# Replacements in a minibinder against TnpV

The target is the transposon-encoded protein TnpV from Bacillota, or possibly one domain of it.

Target sequence: MDMPKHITDEKTGISYTLQGDYYLPNLVLLEQEHYELGRFARLKYRYLQNCHKALLASMRVDCSLNRYLHEVDEECEEVFSRLVKELSEKEGVTEKLKVNNQMEWVRRMNSIRNRVEEIILKEYVYV

Starting binder sequence: NEKDEELKRLYKELQKLYEMKYNLKAEISFVKEDGDVEITKELKKELRELKKEISEKLEEFFKVRAQ

Co-folded model of the target and the binder:
């Protein structure tokens, strides 16, 4: 049986792959990117689903949704890290405190993270 | 010729639909992790409709190719 697995129709440039007895056109894009989506992306998605359904639907159609959520998530995580660092320095939540009183360090750091998260949700996610 | 151009047009449309399918599957997985049962059900319905559209477009593609 002389049936190659892959063929290309030179007239159209369309490539095919043998699936069982039939050649099917190759429809998977080689450049499909995988985007990691984190906690802020999940919250942004929920916000869009609740409050901006038409925009969400349009991003599904133009295939931009995952990239958009990824970009929101990356920006939010960058701001989160920066603000937590700045506030921990300003409020004396340091490595010295961690060594001397680990439970107080944890309590203060959690307080900082909660406050920073509230800022980010208000300024970047629920808009 | 007209046949070749029609095949190229259908191919591009099919590629777009496949990209939409890939992204919709990712969205479904994403929503399922959050436990949003109603949204997941709605998206799975959209996926089934998209798969039907792809099947119909592919049948059209092969009909043109066989001409």
């Amino acid at each position: 049986m002389d049936m190659p697995k892959h063929i290309t129709d030179e007239k159209t440039g369309i490539s095919y792959t043998l699936q069982g007895d039939y050649y099917l056109p190759n429809l998977v894009l080689l450049e499909q990117e995988h985007y990691e989506l984190g906690r802020f992306a999940r919250l942004k998605y929920r916000y869009l689903q609740n409050c901006h359904k038409a925009l969400l639907a349009s991003m599904r159609v133009d295939c931009s949704l995952n990239r958009y959520l990824h970009e929101v998530d990356e920006e939010c995580e960058e701001v989160f890290s920066r603000l937590v660092k700045e506030l921990s320095e300003k409020e004396g939540v340091t490595e010295k405190l961690k060594v001397n009183n680990q439970m107080e360090w944890v309590r203060r750091m959690n307080s900082i993270r909660n406050r920073v998260e509230e800022i980010i949700l208000k300024e970047y996610v629920y808009v | 010729n007209e046949k070749d151009e029609e095949l190229k047009r259908l191919y591009k449309e099919l590629q777009k639909l496949y990209e939409m399918k890939y992204n919709l599957k990712a969205e479904i997985s994403f929503v399922k992790e959050d436990g949003d049962v109603e949204i997941t059900k709605e998206l799975k319905k959209e996926l089934r409709e998209l798969k039907k559209e792809i099947s119909e477009k592919l049948e059209e593609f092969f009909k043109v190719r066989a001409q």

All structures and binding outcomes here are computational predictions, and none comes from an assay.

## Glu6 to Lys

Problem: What consequence does replacing the binder's Glu6 with Lys have for predicted binding?

Solution: None; it is essentially unchanged. Neither side chain makes steady contact with the target from this spot in the first helix, which may be why reversing the charge matters so little. Elsewhere, binder Glu27 loses touch with target Leu65. The starting sequence remains the working design.

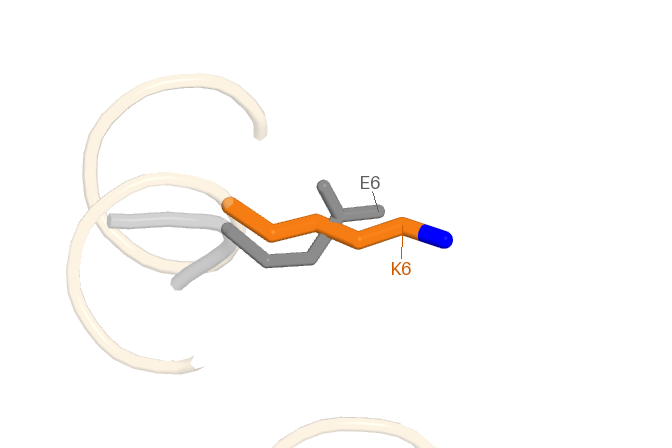
Glu6 to Lys, with no target residue near enough to draw; close-ups show the old side chain in gray, the new one in orange and target residues in blue. In every panel, a dashed line is a polar contact in that particular model; a bond that most other predictions lack is treated as absent in the text.

## Phe62 to Met

Problem: Is the Phe62 to Met variant predicted to bind worse than the working design?

Solution: No, it is equivalent. In the binder's second helix, Phe62 rests against Leu24 and Pro25 of a target strand. Met keeps only Leu24, but a flexible hydrophobic chain seems an adequate substitute for the ring. Phe62 stays.

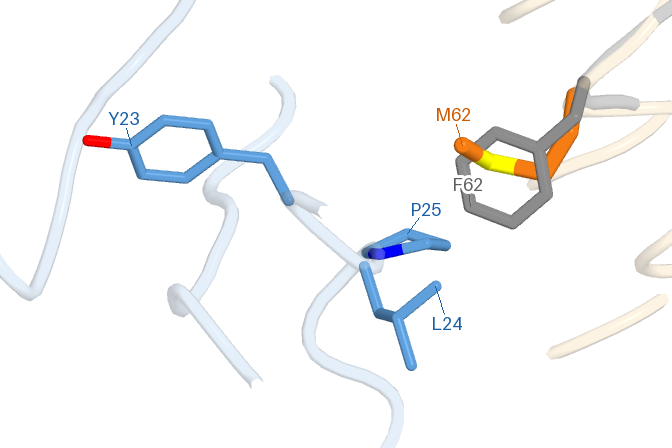
Phe62 to Met, beside target Tyr23, Leu24 and Pro25.

## Asp36 to Asn

Problem: Verdict on Asp36 to Asn?

Solution: Neutral, by prediction. Asp36, in the loop between the binder's helices, forms a salt bridge with target Arg46. Uncharged Asn has no steady target contact, so this bridge apparently adds little, as is common for charge pairs exposed to water. Asp36 stays.

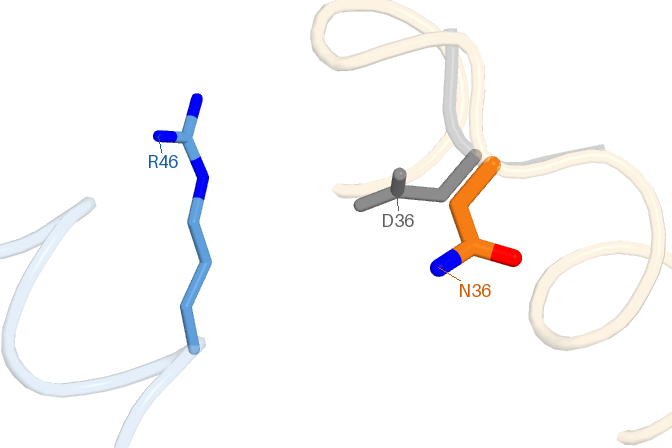
Asp36 to Asn, beside target Arg46.

## Phe62 to Tyr

Problem: How does Phe62 to Tyr change predicted affinity for the target?

Solution: It probably leaves it unchanged. Tyr keeps target Pro25 and gives up Leu24, the reverse of Met. Elsewhere, binder Lys16 gains packing and a backbone hydrogen bond with target Asp62. Position 62 of the binder seems content with a bulky side chain covering part of this nonpolar patch. Phe62 stays.

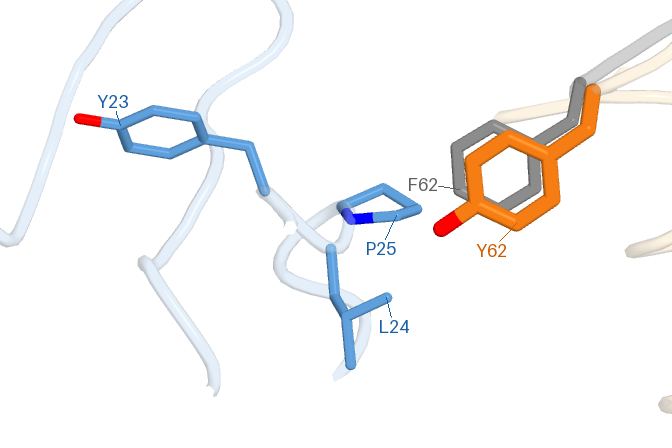
Phe62 to Tyr, beside target Tyr23, Leu24 and Pro25.

## Lys16 to His

Problem: What consequence does Lys16 to His have for predicted binding?

Solution: Binding becomes stronger. Lys16, in the binder's first helix, only grazes target Val61, Asp62 and Cys63. His hydrogen-bonds to the backbone of Val61 and lies against Asp62. Binder Met20 also gains contact with target Val61, while binder Glu27 loses target Leu65.

A compact ring has fewer rotatable bonds than Lys and may hold its polar group more steadily against the target backbone. This variant becomes the working design.

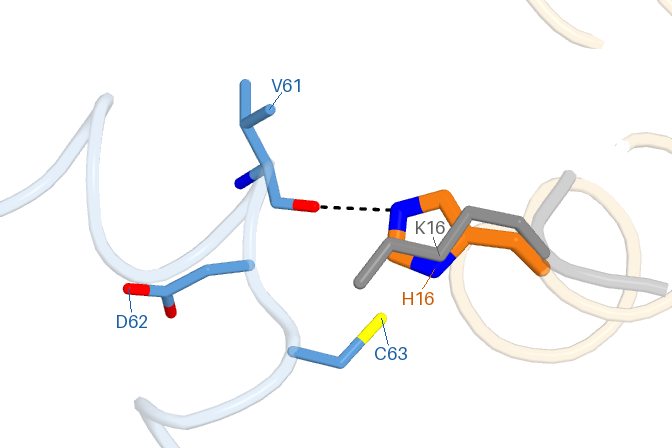
Lys16 to His, beside target Val61, Asp62 and Cys63.

## Tyr11 to His

Problem: Is the Tyr11 to His variant expected to bind worse than the working design?

Solution: No, it is equivalent. Tyr11, in the binder's first helix, covers target Ile14, Pro25, Asn26 and Leu27 and hydrogen-bonds to the Asn26 backbone. The smaller His retains only the Ile14 packing and the hydrogen bond, which may be the parts that matter most. Tyr11 stays.

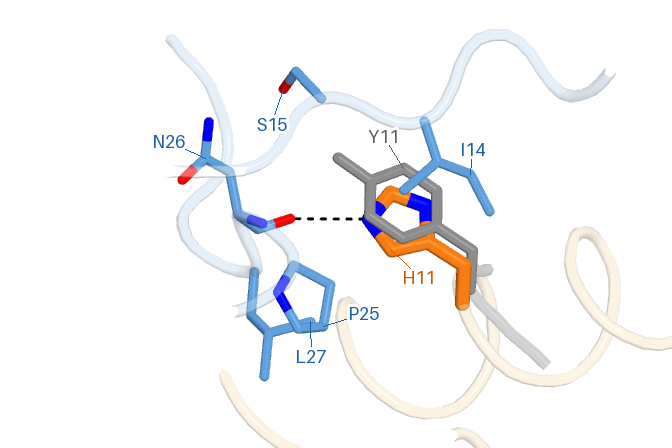
Tyr11 to His, beside target Ile14, Ser15, Pro25, Asn26 and Leu27.

## Leu14 to Glu

Problem: Verdict on Leu14 to Glu?

Solution: Computed to be neutral. Both side chains lean on target Leu27 from the binder's first helix. Glu may manage this with its nonpolar stem while its charge faces water. Binder His16 loses its packing with target Asp62, and binder Tyr22 with target Gln32, at no evident cost. Leu14 stays.

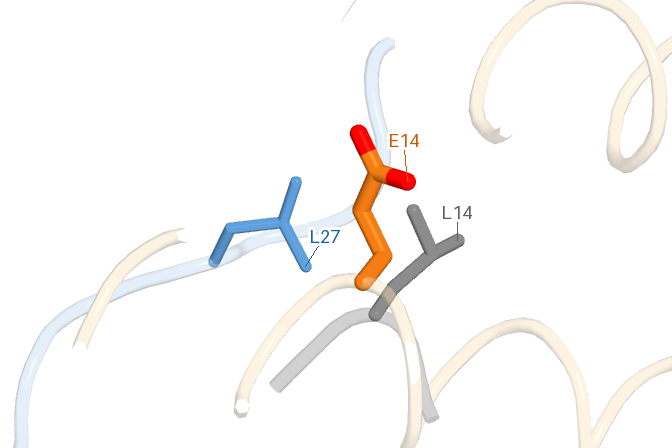
Leu14 to Glu, beside target Leu27.

## Tyr11 to Gln

Problem: How does Tyr11 to Gln change modelled affinity?

Solution: It probably leaves it unchanged. Like His, Gln keeps the packing with target Ile14 and the hydrogen bond to the Asn26 backbone while shedding the rest, suggesting that a ring is optional here. Binder Tyr22 picks up target His34, and binder Leu7 lets go of target Thr12. Tyr11 stays.

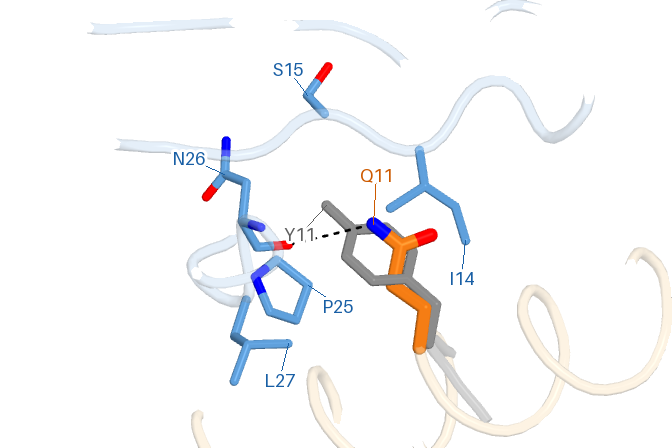
Tyr11 to Gln, beside target Ile14, Ser15, Pro25, Asn26 and Leu27.

## Glu27 to Phe

Problem: What consequence does Glu27 to Phe have for predicted binding?

Solution: Binding becomes weaker. Glu27, in the binder's first helix, lies against target Tyr45 and Arg60, with a hydrogen bond to the former and a salt bridge to the latter. Phe can form neither, and instead sits against target Leu37, Tyr45 and Leu69.

The surroundings shift too. Binder Phe30 and Val31 lose target Tyr45, and binder His16 loses target Asp62. Binder Asn23, Asp34 and Ile39 gain contacts with target Asn66, Arg42 and Tyr45, respectively. The new contacts apparently cannot make up for the lost polar pairing and disturbed packing. Glu27 stays.

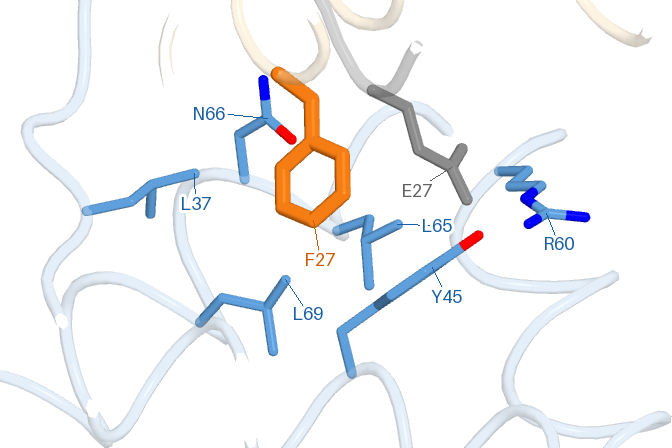
Glu27 to Phe, beside target Leu37, Tyr45, Arg60, Leu65, Asn66 and Leu69.

## Ile39 to Ser

Problem: Is the Ile39 to Ser variant predicted to bind worse than the working design?

Solution: No, it is equivalent. Ile39, in the binder's second helix, presses against target Gln49, whereas Ser hydrogen-bonds to it. Glutamine offers both a nonpolar stem and a polar tip, so the exchange may be an even one. Ile39 stays.

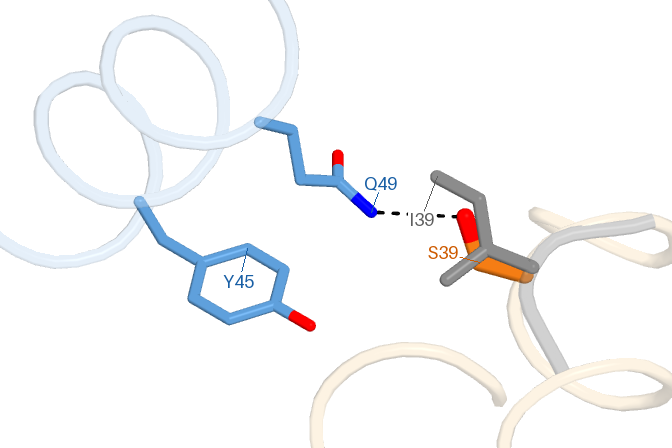
Ile39 to Ser, beside target Tyr45 and Gln49.

## Glu46 to Leu

Problem: Verdict on Glu46 to Leu?

Solution: Predicted to be beneficial. In the binder's second helix, both Glu and Leu merely brush target Arg60, so the contacts do not explain the gain. Leu favors helices and might steady the binder's own fold, but that is conjecture. This variant, which also carries His16, becomes the working design.

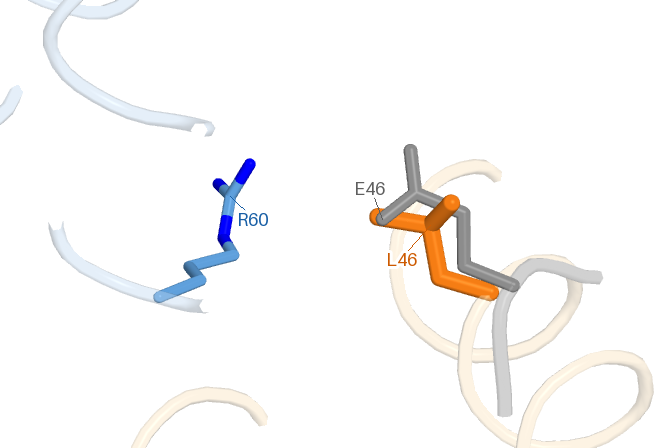
Glu46 to Leu, beside target Arg60.

## Asn23 to Leu

Problem: How does Asn23 to Leu change predicted affinity?

Solution: It probably leaves it unchanged. Asn23, in the binder's first helix, hardly reaches target Gln32 and Cys63. Leu settles against Cys63, as does binder His16. Cysteine suits a hydrophobic partner, but the added contact may be too small to matter. Asn23 stays.

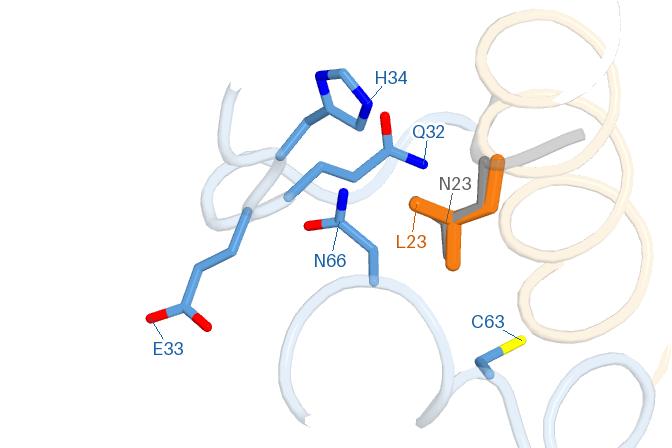
Asn23 to Leu, beside target Gln32, Glu33, His34, Cys63 and Asn66.

## Glu27 to Asp

Problem: What consequence does Glu27 to Asp have for computed binding?

Solution: Binding becomes much weaker. Asp keeps the salt bridge with target Arg60 but, being one carbon shorter, loses the hydrogen bond to target Tyr45 and the packing against both residues. Binder Asp34 gains contact with target Arg46.

Asp and Phe both forfeit the Tyr45 hydrogen bond, which suggests that this site needs reach as well as charge. Asp is also a poorer helix former than Glu, which may add to the loss. Glu27 stays.

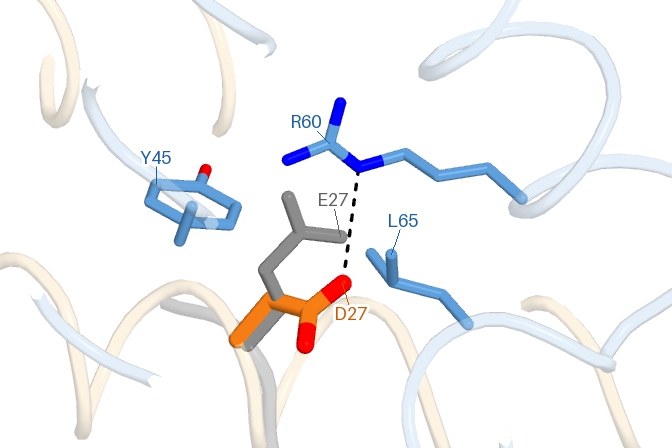
Glu27 to Asp, beside target Tyr45, Arg60 and Leu65.

## Leu24 to Phe

Problem: Is the Leu24 to Phe variant expected to bind worse than the working design?

Solution: No, it is equivalent. Binder Leu24, in the first helix, only skims target Arg60, while the larger Phe lies against it. Aromatic rings can pair well with arginine, but binder Glu42 loses a hydrogen bond to target Gln49, perhaps offsetting any gain. Leu24 stays.

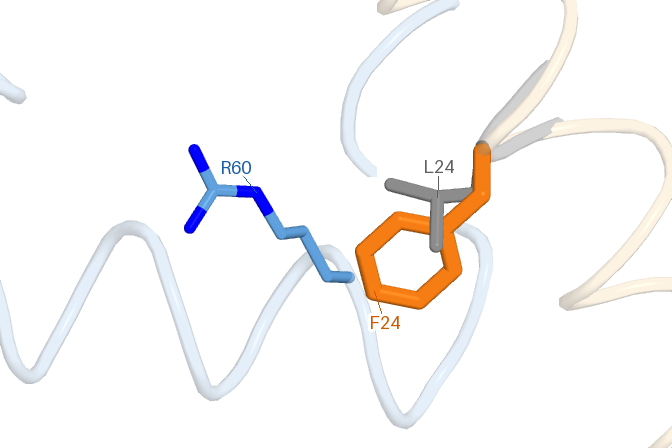
Leu24 to Phe, beside target Arg60.

## Leu58 to Met

Problem: Verdict on Leu58 to Met?

Solution: Neutral in the model. Both side chains reach from the binder's second helix to target Pro25. They are similar in size and hydrophobicity, and either seems to suit the nonpolar proline ring. Leu58 stays.

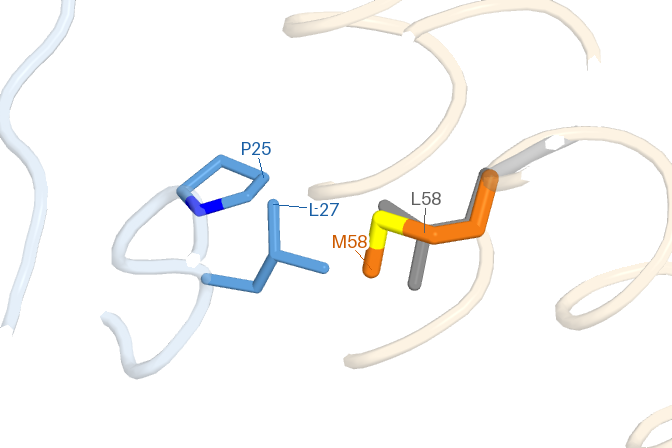
Leu58 to Met, beside target Pro25 and Leu27.

## Phe62 to Met, alongside His16 and Leu46

Problem: How does Phe62 to Met change predicted affinity in the current working design?

Solution: It probably leaves it unchanged. As before, Met holds target Leu24 and releases Pro25. Binder Tyr22 gains target Leu29, while binder Tyr11 loses its packing with target Asn26. Partial cover of the patch again seems sufficient. Phe62 stays.

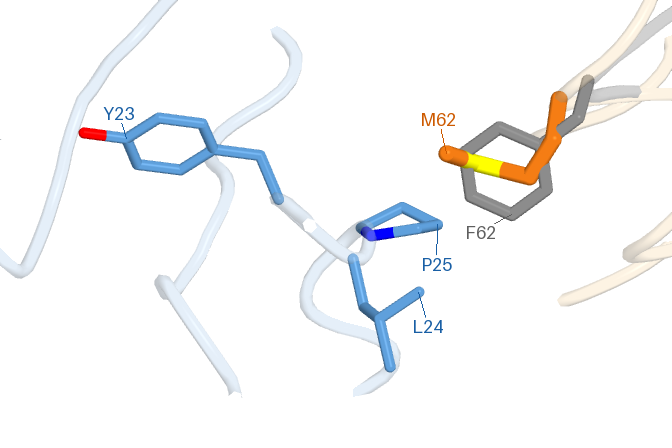
Phe62 to Met, with target Tyr23, Leu24 and Pro25.

## Asp36 to Asn, alongside His16 and Leu46

Problem: What consequence does Asp36 to Asn now have for predicted binding?

Solution: None of note. The salt bridge to target Arg46 disappears again, along with binder Tyr11's packing against target Asn26 and binder Glu42's hydrogen bond to target Gln49. The loop's charge looks dispensable in this background too. Asp36 stays.

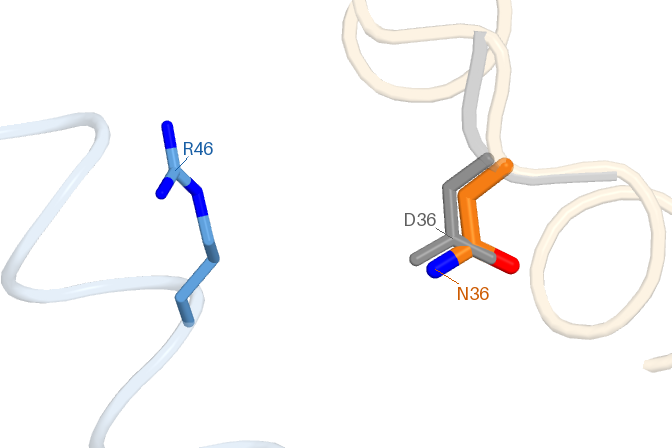
Asp36 to Asn, with target Arg46.

## Lys25 to Glu

Problem: Is the Lys25 to Glu variant predicted to bind worse than the working design?

Solution: No, it is equivalent. Neither side chain engages the target steadily from this point in the binder's first helix. As at binder position 6, a charge reversal away from the contact surface appears to go unnoticed. Lys25 stays.

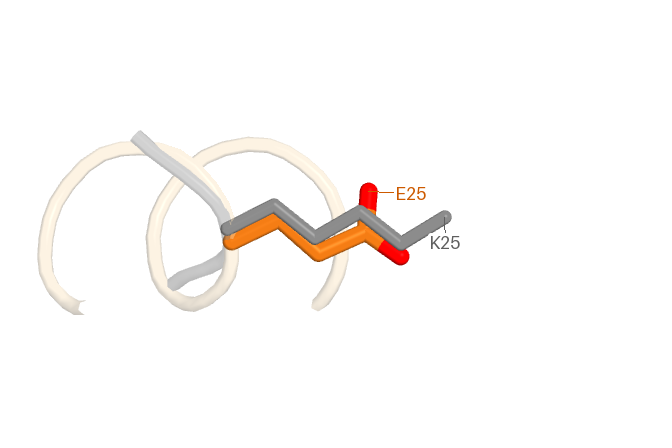
Lys25 to Glu, with no target residue near enough to draw.

## Tyr11 to His, alongside His16 and Leu46

Problem: Verdict on Tyr11 to His in the current working design?

Solution: Again predicted to be neutral. His keeps the packing with target Ile14 and the hydrogen bond to the Asn26 backbone, and gives up the packing with Pro25, Asn26 and Leu27. Every side chain tried here preserves that core, which may explain the tolerance. Tyr11 stays.

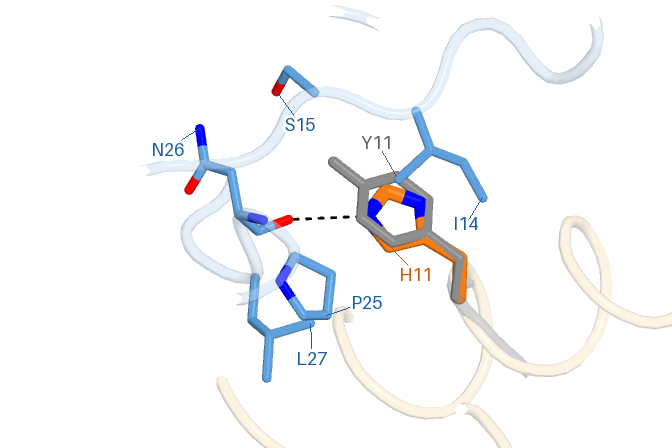
Tyr11 to His, with target Ile14, Ser15, Pro25, Asn26 and Leu27.

## The resulting design

The best design carries Lys16 to His and Glu46 to Leu. It is predicted to bind far better than the starting sequence, and its interface is modelled with confidence.

Final binder sequence: NEKDEELKRLYKELQHLYEMKYNLKAEISFVKEDGDVEITKELKKLLRELKKEISEKLEEFFKVRAQ

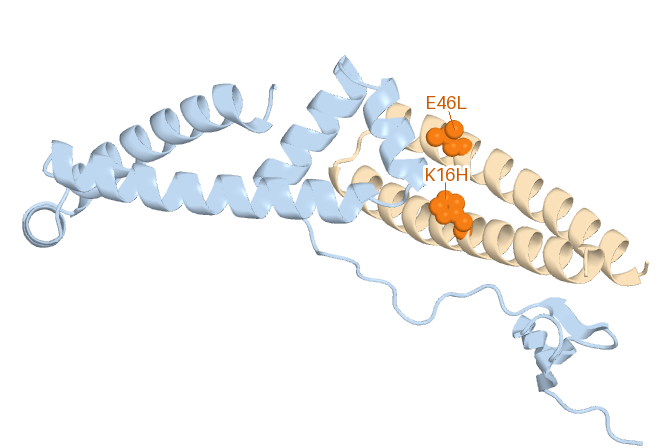
The final complex, with the target in pale blue, the binder in pale orange and the side chains that differ from the start as orange spheres.

## What TnpV wants from a binder

The predictions favor Glu at binder position 27, where it is long enough to pair with both Tyr45 and Arg60 of the target. They argue against an aromatic replacement there, and still more against the shorter Asp. They also prefer His to Lys at position 16, where it meets the backbone of target Val61, and Leu to Glu at position 46, for reasons the contacts leave open.

Around the target's Ile14 and its stretch from Leu24 to Leu27, the modelled requirements are looser. Binder position 11 accepts Tyr, His or Gln, all of which touch target Ile14 and hydrogen-bond to the Asn26 backbone. Positions 58 and 62 accept the bulky, largely nonpolar side chains tried, and position 14 tolerates Glu as well as Leu.

Other contacts carry the modelled interface but are untested. Binder Phe30 and Val31 cover target Tyr45, binder Glu33 and Asp34 form salt bridges with target Arg42, and binder Phe61 rests on target Ile14, Tyr16 and Pro25. Binder Gln15, Tyr18, Glu19 and Met20 line the surface formed by target Leu27, Leu29 and Cys63.

The predictions show little to gain from charge reversals at binder positions 6 and 25 or added packing at 23 and 24, and little to lose from Asn at 36 or Ser at 39. They favor keeping a well-placed polar side chain against target Tyr45 and Arg60 over simply adding contacts.